Mutant series for a minibinder against an Rrf2 family regulator

The binder covers a mostly helical surface of an Rrf2 family transcriptional regulator from Eubacteriales, where aromatic side chains lie beside glutamates. All structures and binding effects here come from computation, not measurement.

Target sequence: MKLSTRSRYALEGMLYLAAFGQGGPVPVKEISEATGISTAYLEQIFFLLKKAGLVVTIRGSRGGFLPAKPLSDITAGMVVRAIDGAICPVRCVADPSLCASNRIAVCATRPLWIRVANAISDTLDGMTLESLKNGFLAEREVQKP

Starting binder: SDEEEKREEIRKKIPELEKLLKKIEKEKDKKIRRKMARKARVMLFRLMMQKDPPEESERRIEELMKELAELAKKFKKEDD

The predicted pose of the binder on its target:
């Protein structure tokens, strides 16, 4: 399984909002400058994030994007799902009808992949934007045993 | 080596950012100040995303984040 480029970029954009959005809406051009991601691509990403209820758009000359919820209520898993959909290592976990093997009456490995998918989802959903923002600072302090 | 070159780039950016924050604090023109503050936010974010920064640079980045946040609060009150 691979996180898509779009999901990685969405997480970077949301992290920028988490770090600096308290001062007001953040224009897409500013996020583009900070991340190196094109404005056109960020607009596509933020359209999906808005549809998922993770950001809001503020119109006007001072407009831009803001998180739609408190940072503690937005998880990395929510961001990834908004961009890529279900977090699945193989197709048949997301949809059993997509099983690639017709030779097996019972798929012996599907229970394994369900457990992997759940572990990935649990990990990502345990990581809020607030914890990720604080982790820029806290990770350096917590690394010490 | 590329790793040591990147660590040295990080060390060089810290004084640039410190100088920028001092300029922001002194600037009276709201428009110019906002542009400089945007530049500071962009510089800080790029530094925060670097892998394995020098330990002393990590501490300075954290301090500069706090300083920028305080300046933003100060100017938000003045703009009211």
């Amino acid at each position: 399984m691979k996180l898509s480029t779009r999901s990685r970029y969405a997480l970077e954009g949301m992290l920028y909002l988490a770090a600096f959005g308290q001062g007001g809406p953040v224009p897409v051009k500013e996020i583009s400058e900070a991340t190196g991601i094109s404005t056109a691509y960020l607009e596509q990403i933020f359209f999906l994030l808005k549809k998922a209820g993770l950001v809001v758009t503020i119109r006007g000359s001072r407009g831009g994007f803001l998180p739609a919820k408190p940072l503690s209520d937005i998880t990395a898993g929510m961001v990834v799902r908004a961009i890529d959909g279900a977090i699945c290592p193989v197709r048949c976990v997301a949809d059993p009808s997509l099983c690639a093997s017709n030779r097996i009456a019972v798929c012996a490995t599907r229970p394994l992949w369900i457990r992997v998918a759940n572990a990935i989802s649990d990990t990502l959903d345990g990581m809020t934007l607030e914890s990720l923002k604080n982790g820029f600072l806290a990770e350096r302090e917590v690394q010490k045993p | 080596s590329d790793e040591e070159e990147k660590r040295e780039e990080i060390r060089k950016k810290i004084p640039e950012l410190e100088k920028l924050l001092k300029k922001i604090e002194k600037e009276k023109d709201k428009k110019i100040r906002r542009k400089m503050a945007r530049k500071a936010r962009v510089m800080l974010f790029r530094l925060m995303m670097q892998k394995d920064p020098p330990e002393e640079s990590e501490r300075r980045i954290e301090e500069l984040m706090k300083e920028l946040a305080e300046l933003a609060k100060k100017f938000k009150k003045e703009d009211d």

The 80-residue binder faces the target with helices 2 and 3. Replacements are always in the binder. Each mutant is made from and compared with the current lead, initially the starting design.

Mutant 1. The replacements are R to E at position 41, R to F at 46 and E to D at 62. R41 lay against target F20 and paired with E30, R46 hydrogen-bonded to the target's E33 backbone, and E62 grazed the target. Predicted affinity falls sharply, and no reliable pose emerges. An acid facing target E30 and a lost hydrogen bond are both plausible causes.

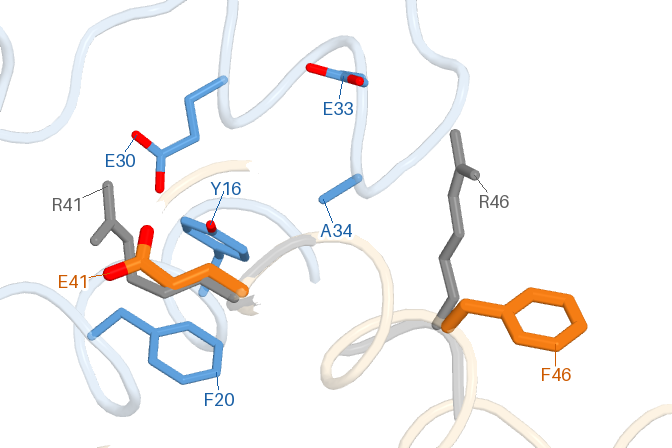
R to E at 41 and R to F at 46, laid onto the earlier pose near F20, E30 and E33, with old side chains gray, new ones orange and target residues blue. In every panel, a dashed line is a polar contact in that particular model; the text goes by what most predictions agree on, which may be fewer bonds.

Mutant 2. R becomes V at position 38, M becomes Y at 48 and E becomes R at 62. R38 formed a salt bridge with target E33, M48 touched target F136, and E62 made only glancing contact. The combination is computed to be strongly unfavorable. The model cannot place it confidently, so the cause stays open.

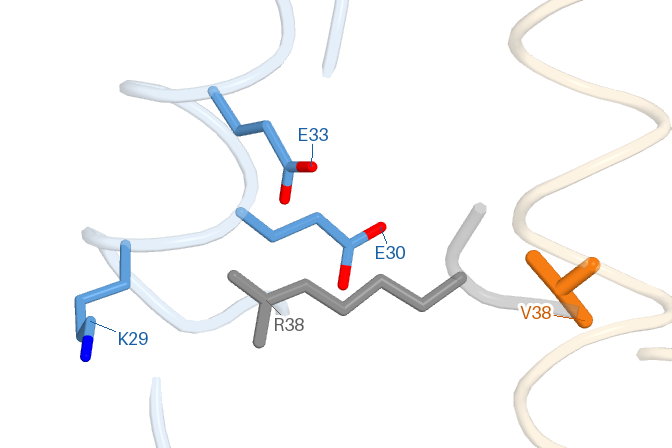
R to V at 38, laid onto the earlier pose near target K29, E30 and E33.

Mutant 3. Helix 2 takes R to E at position 34 and F to M at 45. R34 sat near the like-charged target R62, while F45 nestled among target L15, Y16, F20 and A34. This mutant is predicted to bind far worse. Binder E34 finds no steady partner, and M45 reaches target E12 but loses L15 and F20. Methionine may fill this hydrophobic site less well than a ring.

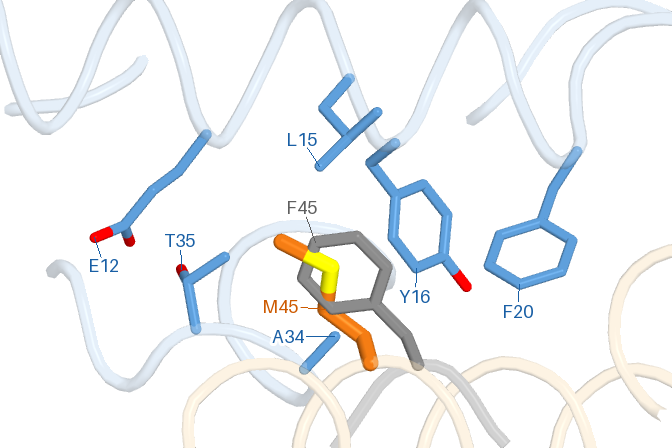
F to M at 45 among target E12, L15, Y16, F20 and A34.

Mutant 4. Here V goes to A at position 42 and L to Y at 44. V42 rested on target E33 and A34, and L44 on target F20. Predicted affinity decreases steeply. Both positions keep their partners and Y44 adds target F136, but the pose shifts: binder R38 trades E33 for E30, and binder E58 loses its salt bridge to target R140. The altered side-chain sizes may seat the helix poorly.

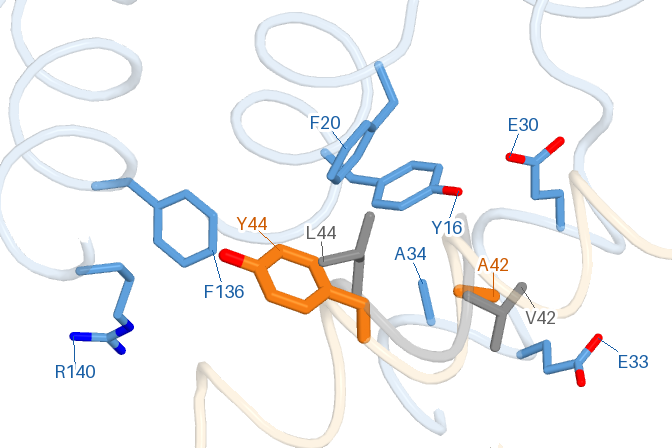
V to A at 42 and L to Y at 44 beside target F20, E33, A34 and F136.

Mutant 5. V to F at position 42, which lay on target E33 and A34, joins M to V at 48, which met target F136. The pair is predicted to diminish binding greatly. No trustworthy pose is found. Phenylalanine may crowd the target helix, or valine may be too short for F136.

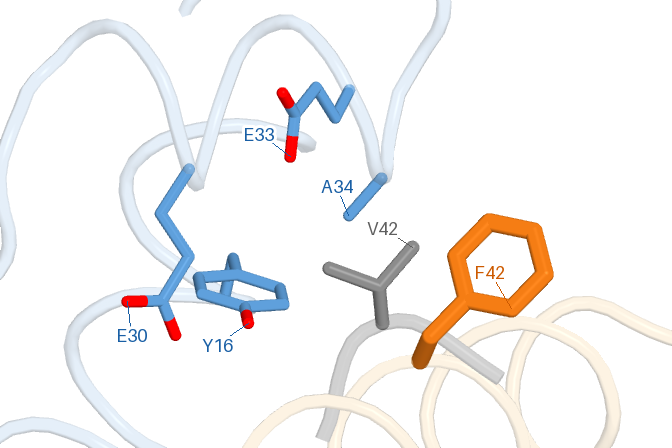
V to F at 42 near target Y16, E30, E33 and A34.

Mutant 6. R becomes Y at positions 34 and 38, and V becomes I at 42. R34 was close to target R62, R38 paired with target E33, and V42 touched target E33 and A34. Predicted affinity falls. Y34 has no stable contact, Y38 hydrogen-bonds to E33, and I42 extends to target E30. A bulky, uncharged ring at 38 may suit these glutamates poorly, though it is not tested alone.

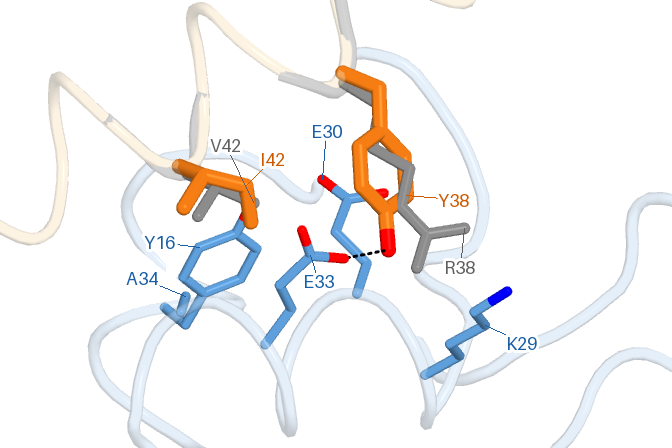
V to I at 42 and R to Y at 38 facing target E30, E33 and A34.

Mutant 7. The replacements are R to Y at position 38, R to N at 41 and F to V at 45. The arginines paired with target E33 and E30, and F45 sat against target L15 and Y16. The mutant is predicted to bind much worse and has no dependable pose. Giving up both salt bridges and the ring probably leaves too little to hold helix 2.

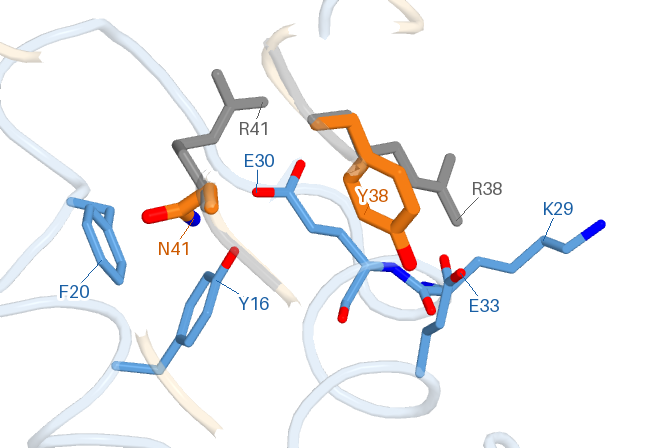
R to Y at 38 and R to N at 41, laid onto the earlier pose near target F20, E30 and E33.

Mutant 8. R goes to V at position 41, E to I at 62 and M to W at 65. R41 and M65 both touched target F20, R41 also paired with target E30, and E62 was peripheral. Predicted affinity decreases severely, leaving the pose uncertain. Valine cannot pair with E30, and tryptophan may crowd F20.

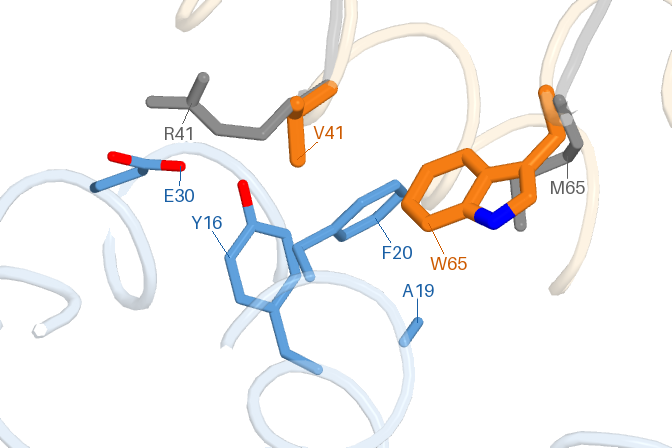
M to W at 65 and R to V at 41, laid onto the earlier pose near target A19, F20 and E30.

Mutant 9. R to K at position 41, which met target F20 and E30, comes with M to Y at 48, which met target F136. The pair is predicted to boost binding and becomes the current lead. Both positions keep their partners. Binder L68 gains F20 as F45 loses it, binder R46 gains target A34, and binder E62 hydrogen-bonds to the target's L137 backbone. Lysine preserves the charge and tyrosine offers F136 a ring, but either could drive the gain. Y48 was also in mutant 2, so its effect may depend on accompanying changes.

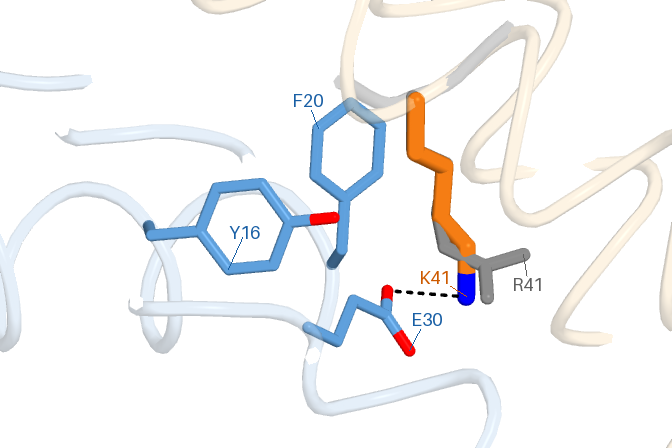
R to K at 41 beside target Y16, F20 and E30.

Mutant 10. F becomes W at position 45, E becomes K at 55 and K becomes R at 76. F45 touched target L15, Y16 and A34, E55 had no steady partner, and K76 lay on target G23 and G24. Predicted affinity rises, and all three carry forward in the current lead. W45 keeps the old contacts, reaches target F136 and hydrogen-bonds to target E12. R76 adds a hydrogen bond to the target's Q22 backbone, K55 stays unengaged, and binder E62 loses its bond to L137. The indole's breadth and NH group plausibly help, though credit cannot be assigned.

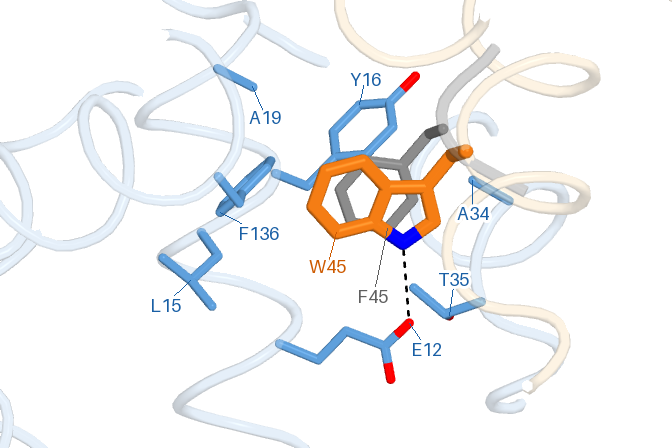
F to W at 45 among target E12, L15, Y16, A34 and F136.

Mutant 11. K goes to P at position 30 and R to Y at 34. K30 had no lasting contact, and R34 leaned on target R62. Predicted affinity is essentially unchanged, so the current lead stands. Y34 still meets R62, P30 brushes it, and binder R76 loses its hydrogen bond. Relieving the like-charge pairing apparently buys little.

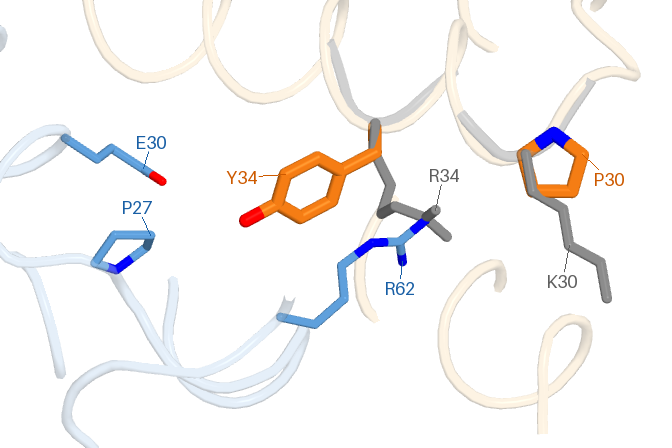
R to Y at 34 and K to P at 30 near target P27, E30 and R62.

Mutant 12. Helix 3 takes M to Y at position 65 and A to M at 69. M65 touched target F136 and L137, and A69 target F20. The change is computed to be unfavorable. Y65 leaves F136 for F20 and hydrogen-bonds to the target's A19 backbone, while M69 adds target Q22. Binder L68 loses F20 and binder R76 loses target G23, suggesting that the added bulk displaces helix 3.

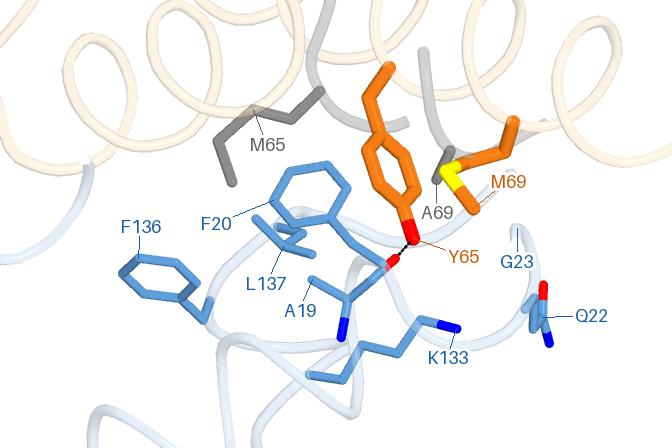
M to Y at 65 and A to M at 69 near target A19, F20, Q22 and L137.

Mutant 13. The replacements are R to E at position 38, Y to T at 48 and R to Y at 59. R38 paired with target E33, Y48 rested on target F136, and R59 had no steady contact. This mutant is predicted to bind worse. E38 now faces the acidic target E30 and E33, T48 still touches F136, and Y59 skims target R140 and E141. Repulsion is a likely cause, perhaps compounded by the lost ring.

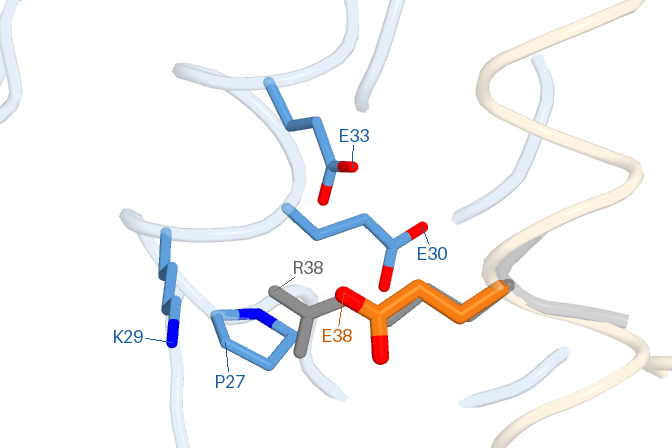
R to E at 38 facing target K29, E30 and E33.

Mutant 14. K to P at position 30, which had no steady partner, joins A to I at 72, which grazed target G23. Predicted affinity holds level, and neither is kept. P30 stays unengaged and I72 settles on target F20 and G23, but binder A69 loses F20 and binder R76 its hydrogen bond. These changes may cancel.

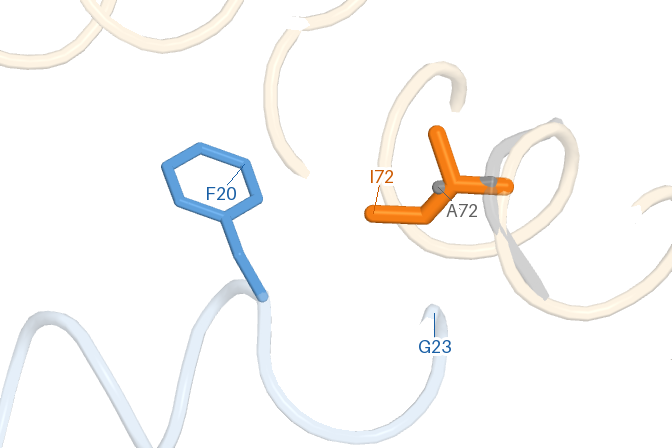
A to I at 72 beside target F20 and G23.

Mutant 15. R becomes Y at position 34, which touched target R62, and V becomes I at 42, which touched target E33 and A34. The pair is computed to be about neutral and is not retained. Y34 stays on R62, I42 adds target E30, and binder D79 loses its salt bridge to R62. This tolerance points to Y38 as the liability in mutant 6, although the background differs.

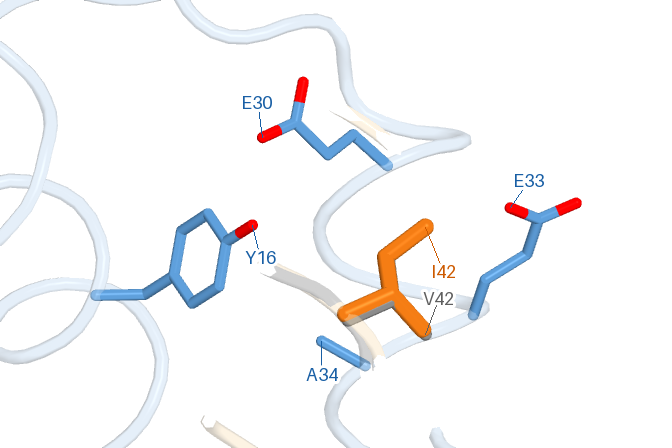
V to I at 42 against target E30, E33 and A34.

Mutant 16. R goes to S at position 38, E to R at 62 and A to M at 69. These touched target E30 and E33, F136, and F20, respectively. Predicted affinity stays about the same, and the current lead remains. S38 hydrogen-bonds to target E30, binder R62 lies along target L137, A138 and E139, and M69 meets target A19, F20 and L137. The salt bridge from 38 thus seems dispensable here, perhaps offset by helix 3. Tolerance of M69 also casts suspicion on Y65 in mutant 12.

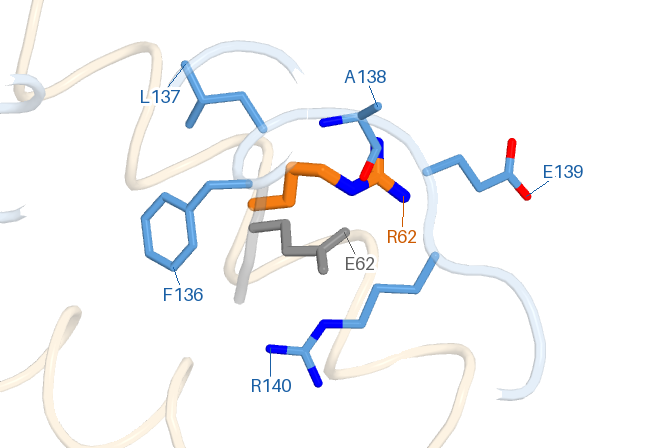
E to R at 62 beside target L137, A138 and E139.

The best design overall is mutant 10, with K41, W45, Y48, K55 and R76. It has a confidently modelled interface and is predicted to bind far better than the start.

Final binder: SDEEEKREEIRKKIPELEKLLKKIEKEKDKKIRRKMARKAKVMLWRLYMQKDPPKESERRIEELMKELAELAKKFRKEDD

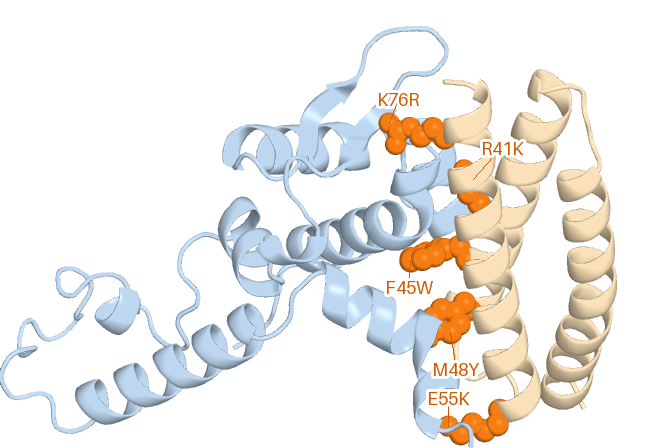
The final complex, with the target pale blue, the binder pale orange and side chains that differ from the start as orange spheres.

For this target, the predictions favor a large aromatic at binder position 45, with tryptophan spanning target L15, Y16, A34 and F136 and donating a hydrogen bond to E12. They favor a positive charge at 41 for target E30, tyrosine at 48 against F136, and valine or isoleucine at 42. Arginine suits 38, beside target E33, though serine is tolerated in one combination. The binder's R46 and R76 hydrogen-bond to target backbone, while its M65, L68 and A69 cover target F136, L137 and F20. Positions 30 and 34 appear permissive.

The predictions disfavor acids at 38 or 41, smaller side chains at 45, and aromatics at 38, 42, 44 or 65, although each was tested only alongside other replacements. Extra contacts alone do not ensure higher predicted affinity, especially when they displace existing ones.